# Design review: a nanobody against a Sphingobacteriaceae DUF5640 domain-containing protein

Target sequence: MKKLLTTLLVVISLISCSGDDGIADLFVPNLSNQWESNRDTFFFFTADERDVNESTLTGNEQNNLGDIHNFTGRFKDYDIEFTFLEGPEKEVKYTGKFIKDSNPLTIKVTGTNGKKLEITQRLNN

Starting nanobody, numbered sequentially rather than by an antibody scheme: DVQLVESGGGLVQAGGSLRLSCAASGFTFSREWVYWGRQAPGKGREWVSDISGDSSFKYYASSVKGRFTISRDNAKNTLYLQMNNLKPEDTALYYCVKDIYTRGEILDVWGQGTQVTVSS

Backbone model:
């Protein structure tokens, strides 16, 4: 009885530790198409490497006046960050996540200026 | 409910060090970005540092880079900020922050904060 209980506790502890030891959920985002933001703008993303779970990216935000503001960043699995290179938010960095199981795929990020973006992918019509 | 409880602040001489802690609950801590912000007397809130869930992304405001180190212990649901070479301009109320995204709203949760006071 002591050996069995000790073995069970050790197995449970090892399984829990092994299950949590730095292994994140893999995710290969589909960055294609126009994305729509909660501030009435459009987003476009281009990954520097295709079909990977981690890459640098470039992109832009377009407002209703035709202004285009470029950014650069990167993603890893569900994590994404990008920094605006120009426009009223020049040098503002946004960090956050692709929302797991969202459909359409949604990005939620917070800027270093405190502003929050929800960016939803548009599927082909 | 998301809850964030900061600790570890205090009075320290310039050049000294402090380590802040933030105990988190009410969300899957290991999968979420968390942040340190601060507010100096008479000033607006300032972003200080953020860290991704697995710690693969860490970023710092230019004013603290090289002096402050963000880290997390996901087994303890705890966020840390190691502050070295403290300056009087680091005097502020320091907050742990988590964003909450609800339907139609984007909110954040700030703890009550922990005071850091750096004397010259």
């Amino acid at each position: 009885m002591k050996k069995l209980l000790t073995t069970l506790l050790v197995v449970i502890s090892l399984i829990s530790c092994s299950g949590d030891d730095g292994i994140a959920d893999l995710f290969v985002p589909n960055l294609s198409n126009q994305w729509e933001s909660n501030r009435d703008t459009f987003f476009f993303f281009t990954a520097d490497e295709r079909d990977v779970n981690e890459s640098t990216l470039t992109g832009n935000e377009q407002n209703n006046l035709g202004d285009i503001h470029n950014f650069t960043g990167r993603f890893k699995d569900y994590d994404i960050e990008f920094t605006f290179l120009e426009g009223p938010e020049k040098e503002v960095k946004y960090t956050g996540k692709f929302i797991k199981d969202s459909n359409p795929l949604t990005i939620k990020v917070t800027g270093t200026n405190g502003k929050k973006l929800e960016i939803t992918q548009r599927l082909n019509n | 409910d998301v809850q964030l409880v900061e600790s570890g602040g205090g009075l320290v001489q310039a050049g000294g060090s402090l380590r802040l802690s933030c105990a988190a609950s009410g969300f899957t801590f290991s999968r979420e970005w968390v942040y340190w912000g601060r507010q100096a007397p008479g000033k607006g809130r300032e972003w200080v540092s953020d860290i991704s869930g697995d710690s693969s992304f860490k970023y710092y405001a230019s004013s603290v880079k090289g002096r402050f180190t963000i880290s997390r212990d996901n087994a303890k649901n705890t966020l840390y900020l190691q502050m070295n070479n403290l300056k009087p301009e680091d005097t502020a109320l320091y907050y742990c922050v988590k964003d909450i995204y609800t339907r139609g709203e984007i909110l954040d949760v700030w703890g009550q904060g922990t005071q850091v006071t750096v004397s010259s």

All structures and binding effects here are computed, not measured.

## 1. F57→Y/Y59→H

The bottom line on F57→Y/Y59→H is poorer predicted binding than the starting design, which remains the incumbent. In the binder's CDR2, F57 rests against target R74, F75, K76, D79 and E81, while Y59 lies on target E81, K93 and T95 and hydrogen-bonds to E81. The variant cannot be placed reliably, so its contacts are unknown. More polar rings may suit these patches less well, but either change could be responsible.

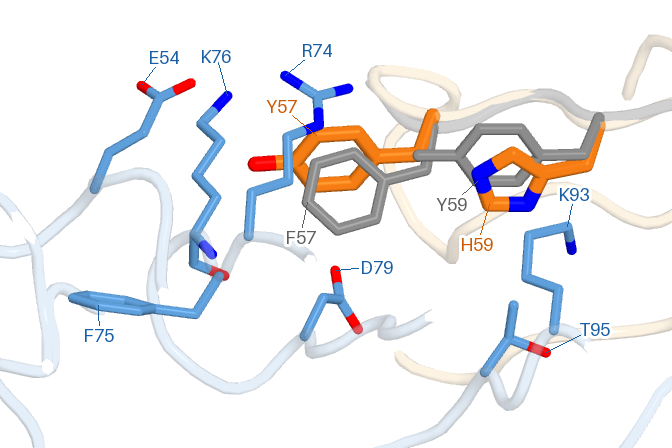
F57→Y/Y59→H on the incumbent's pose, with old side chains gray, new ones orange and target residues blue, including R74, D79, K93 and T95. In every panel, a dashed line is a polar contact in that particular model; the discussion ignores those that don't recur across predictions.

## 2. F57→R

For binding to the target, F57→R is predicted to be detrimental. Arginine could in principle pair with target D79 or E81, but no dependable binding mode emerges. It probably loses the phenyl ring's fit while bringing positive charge close to target R74 and K76.

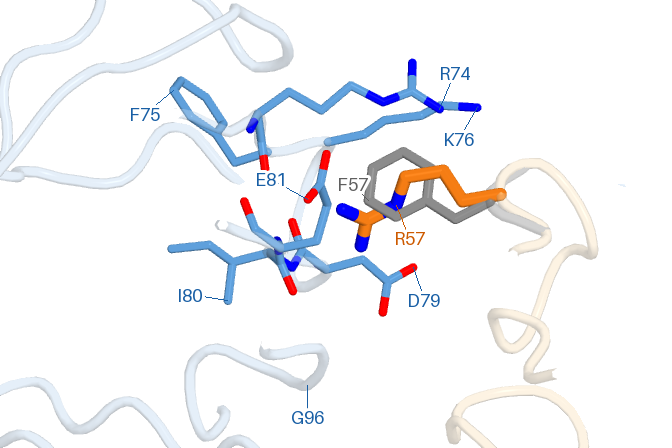
F57→R on the incumbent's pose, beside target R74, K76, D79 and E81.

## 3. D54→N/F57→E

In the D54→N/F57→E variant, the binder's modelled hold on the target is weaker. CDR2's D54 forms a salt bridge with target K76, though it also sits near the like-charged target D79. The variant's pose is uncertain. Asparagine gives up the bridging charge, and glutamate replaces the ring with an acid beside target D79 and E81; either could hurt.

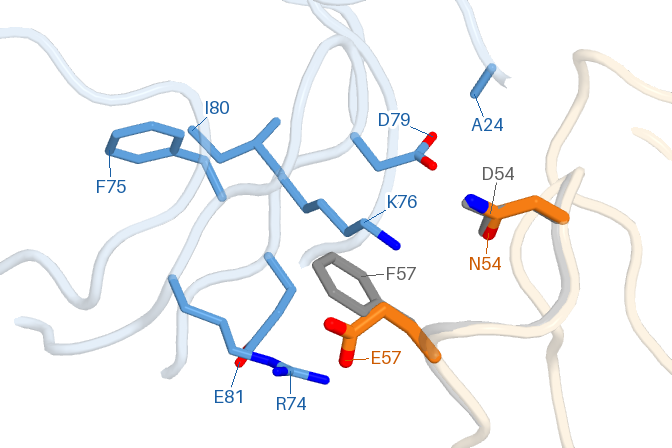
D54→N/F57→E on the incumbent's pose, with target R74, K76, D79 and E81.

## 4. E32→G

The E32→G variant is expected to bind the target less well. E32, in CDR1, only grazes target K97, and the glycine variant has no trustworthy placement. The contacts do not explain the loss, although glycine may loosen the loop.

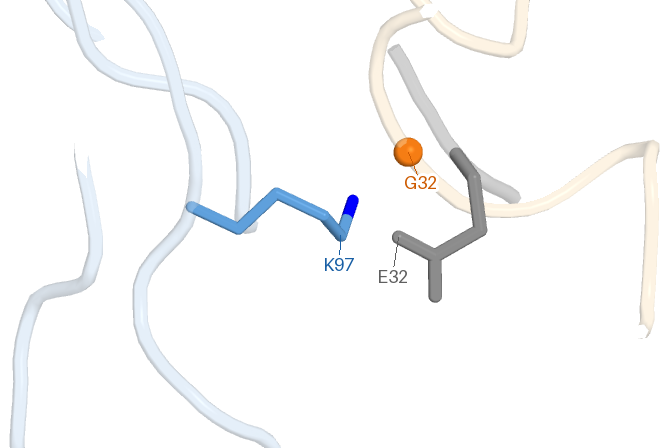
E32→G on the incumbent's pose, near target K97.

## 5. E32→Q/W33→Q

The computed affinity of E32→Q/W33→Q comes out behind the incumbent's. Unlike its peripheral neighbour E32, binder W33 lies across target D79, T95, G96 and K97, hydrogen-bonding to D79 and the G96 backbone. The new contacts are unresolved. Losing the broad indole is the likelier cause, though it is not tested alone.

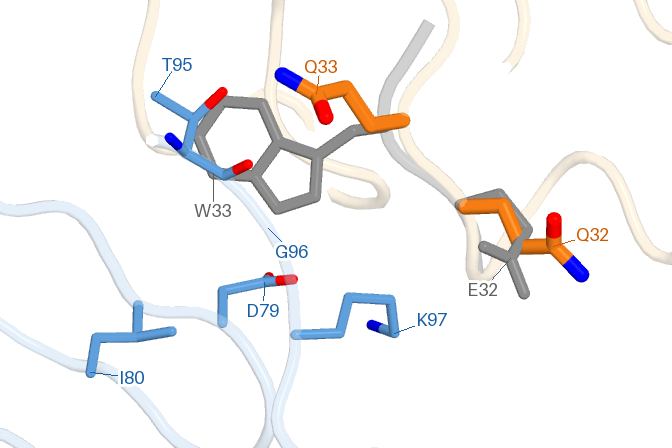
E32→Q/W33→Q on the incumbent's pose, against target D79, T95, G96 and K97.

## 6. S52→G

For S52→G, the prediction comes down to poorer binding. CDR2's S52 makes only marginal contact with target D79, yet without it the binder finds no convincing pose. So slight a contact explains little; the serine may instead support the loop carrying binder D54 and F57.

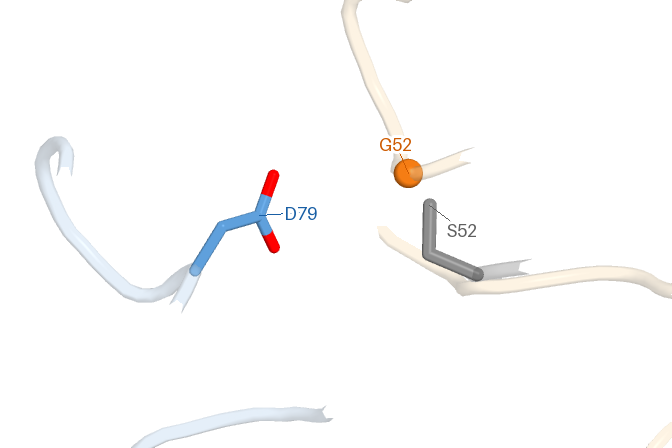
S52→G beside target D79.

## 7. E32→H/Y101→N

E32→H/Y101→N is detrimental to predicted binding. In the incumbent, CDR3's Y101 leans on target K108 and hydrogen-bonds to target T110, while binder E32 skims target K97. The variant's placement is unclear. Asparagine may be too short to replace the tyrosine, but the histidine could also contribute.

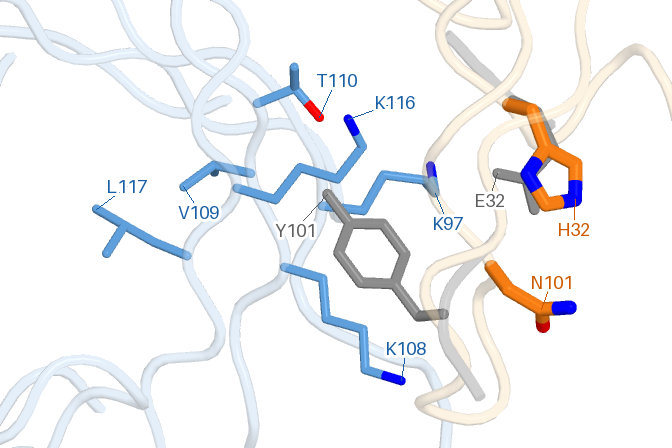
E32→H/Y101→N on the incumbent's pose, with target K97, K108 and T110.

## 8. W33→Y/I106→R

With W33→Y/I106→R, the binder's hold is predicted to weaken. Binder W33 covers target D79 and T95 through K97, and CDR3's I106 rests on target K116; neither replacement can be located with confidence. Tyrosine may not reproduce the indole's fit, and arginine may repel K116, but these effects cannot be separated.

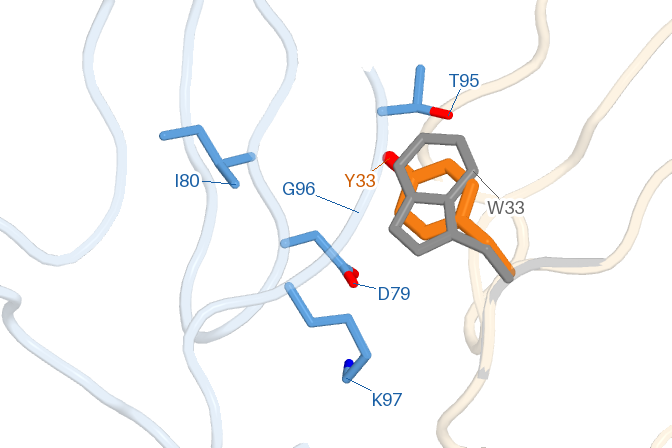
W33→Y on the incumbent's pose, against target D79, T95, G96 and K97.

## 9. S52→R/Y101→Q

The S52→R/Y101→Q variant binds worse in the modelling. No reliable pose shows whether arginine turns the serine's light contact with target D79 into a salt bridge. Its bulk may crowd that site, or glutamine may fail to replace the tyrosine's contacts with target K108 and T110.

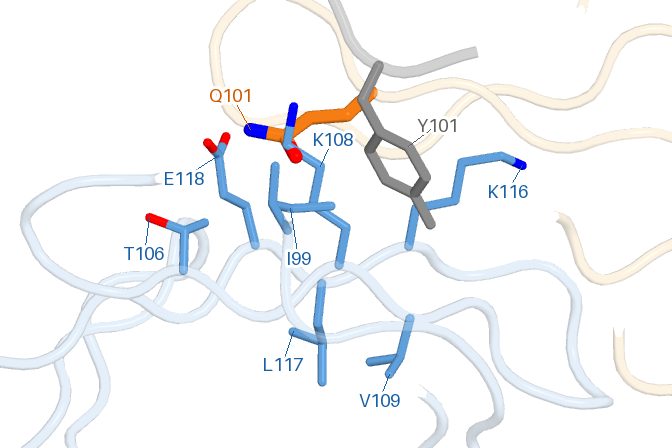
Y101→Q on the incumbent's pose, near target K108, V109 and K116.

## 10. R31→G/F57→H

Set against the incumbent, R31→G/F57→H falls behind in predicted affinity. CDR1's R31 makes a salt bridge with target D25 and a backbone hydrogen bond with target K97, while lying near the like-charged target K100. The variant's contacts are undetermined. Glycine cannot form the bridge, and histidine is a smaller, more polar ring for the target patch around F75, so both are plausible costs.

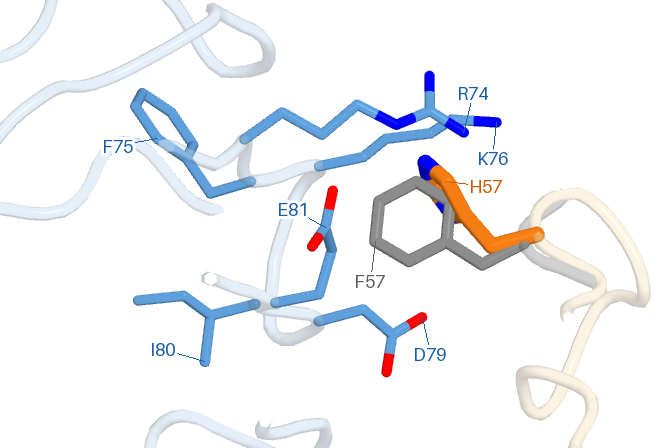
F57→H on the incumbent's pose, with target R74, F75, K76 and D79.

## 11. Y59→F/L107→V

The bottom line on Y59→F/L107→V is greatly improved predicted binding, and this variant becomes the incumbent. Binder F59 keeps the tyrosine's contacts with target E81, K93 and T95 but drops the hydrogen bond to E81. In CDR3, V107 only brushes target K116, as leucine does, and the overall pose shifts.

The hydroxyl may cost more to strip of water than its hydrogen bond repays, or valine may alter how CDR3 sits. Neither change is isolated, so the gain belongs to the pair.

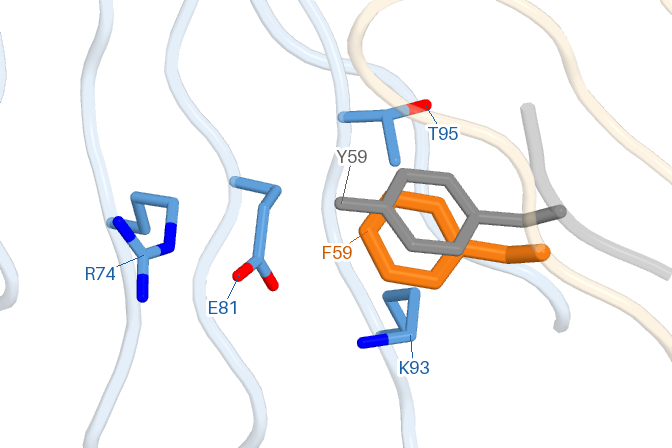
Y59→F among target R74, E81, K93 and T95.

## 12. F59→R

For binding to the target, F59→R is computed to be highly detrimental. The binder gives up the ring lying on target E81, K93 and T95 and no longer settles into a credible pose. Despite the nearby acid, this patch seems to prefer a flat, nonpolar partner, and target K93 may repel arginine.

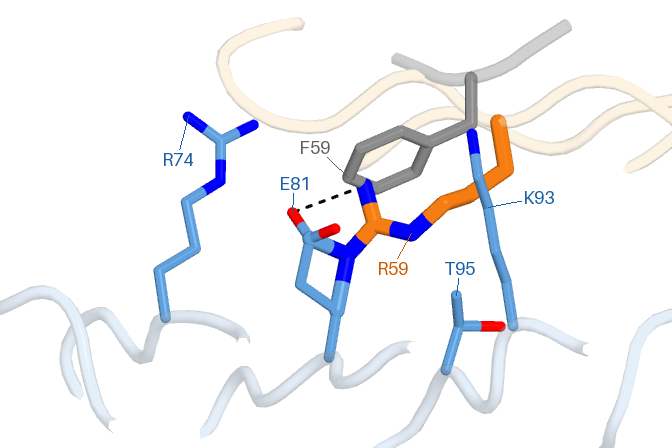
F59→R among target R74, E81, K93 and T95.

## 13. I106→F

In the I106→F variant, the binder's predicted hold is much stronger, and the change joins Y59→F/L107→V in the incumbent. Where isoleucine contacts only target K116, phenylalanine spreads across target K108, V109, K116 and E118. The pose shifts, and binder D99 loses its salt bridge with target K116. Broader contact with these strands, probably including the hydrocarbon portions of their charged side chains, appears to outweigh that loss.

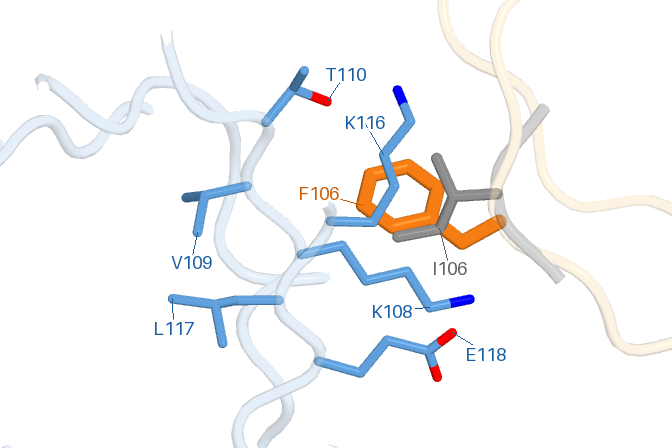
I106→F against target K108, V109, K116 and E118.

## 14. F57→S

The F57→S variant is expected to bind far worse than the incumbent. Binder F57 still spans target R74, F75, K76, D79 and E81, whereas the serine variant has no well-defined pose. Serine adds no charge, so losing the ring's surface is the likely cause, which also fits the F57→R result.

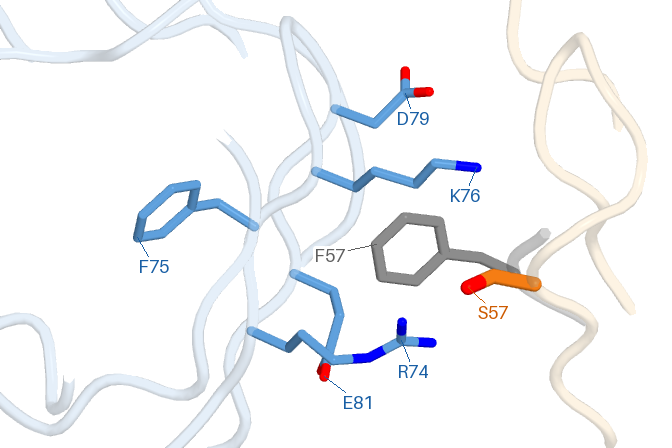
F57→S on the incumbent's pose, with target R74, F75, K76, D79 and E81.

## 15. E32→H/Y101→N

The modelled affinity of E32→H/Y101→N, now made on the current incumbent, comes out far behind. Neither new residue keeps a stable contact, so the binder loses Y101's contact with target K108 and E32's faint one with target K97. Binder F106 also trades target E118 for L117. The missing tyrosine ring is a plausible cause, but E32→G suggests that position 32 matters too.

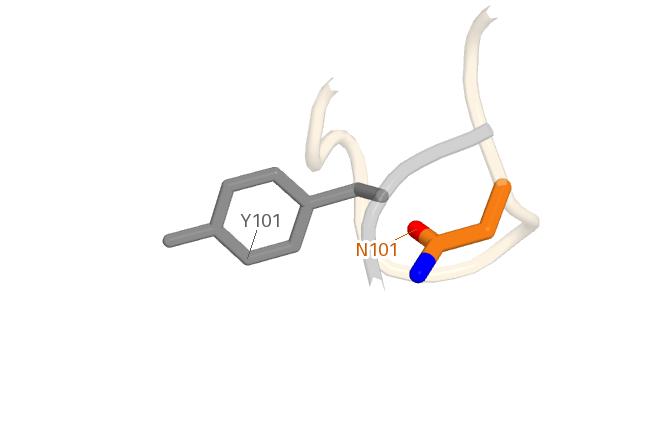
Y101→N with the incumbent laid onto the variant's pose, and no target residue near enough to draw.

## 16. F59→Q

The verdict on F59→Q is much poorer predicted binding, so the incumbent stands. Glutamine keeps contact with target K93 and T95, reaches T112 and hydrogen-bonds to the K93 backbone, but leaves E81. As the pose shifts, binder F57 gains target I80, and binder D99 exchanges its hydrogen bond to target T110 for a salt bridge with K108. Binder Y101 loses target K108, and binder F106 loses target V109. The new polar bonds apparently do not compensate for the lost aromatic contacts.

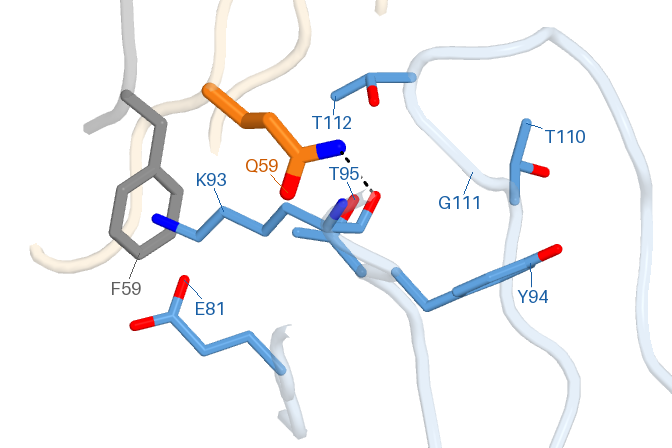
F59→Q among target E81, K93, T95 and T112.

## The best design and what the target wants

The best design carries Y59→F/I106→F/L107→V and is predicted to bind far better than the start, with a confidently modelled interface.

Final sequence: DVQLVESGGGLVQAGGSLRLSCAASGFTFSREWVYWGRQAPGKGREWVSDISGDSSFKFYASSVKGRFTISRDNAKNTLYLQMNNLKPEDTALYYCVKDIYTRGEFVDVWGQGTQVTVSS

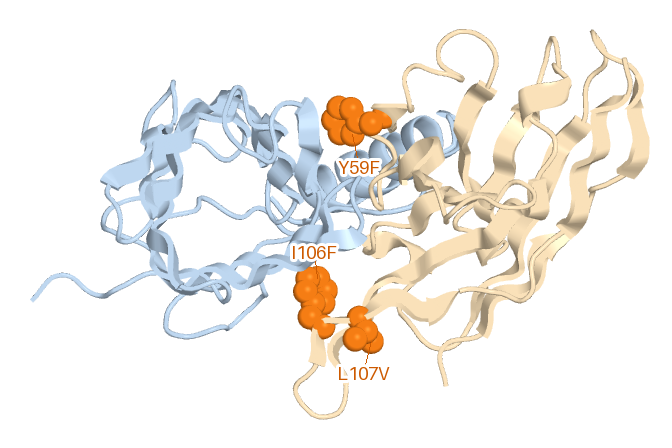
The final complex, with the target pale blue, the binder pale orange and the side chains from Y59→F/I106→F/L107→V as orange spheres.

The predictions favor aromatic side chains laid across the target's strands, despite the many charges there. Phenylalanine is preferred at binder position 57, against target R74 through K76, D79 and E81; at 59, against target E81, K93 and T95; and at 106, against target K108, V109, K116 and E118. They also favor keeping binder W33, Y101 and V107, although these positions are changed only alongside others.

Around the rings, binder R31, D54 and D108 form salt bridges with target D25, K76 and K116, respectively. Binder D50 and D99 hydrogen-bond to target T95 and T110, binder S56 makes a backbone hydrogen bond with target R74, and framework W47 rests on target T112. Their individual contributions are untested.

The predictions disfavor replacing the interface rings with small, polar or charged side chains, even where an opposite charge lies nearby. They also disfavor glycine at binder positions 32 and 52, however little those residues touch the target.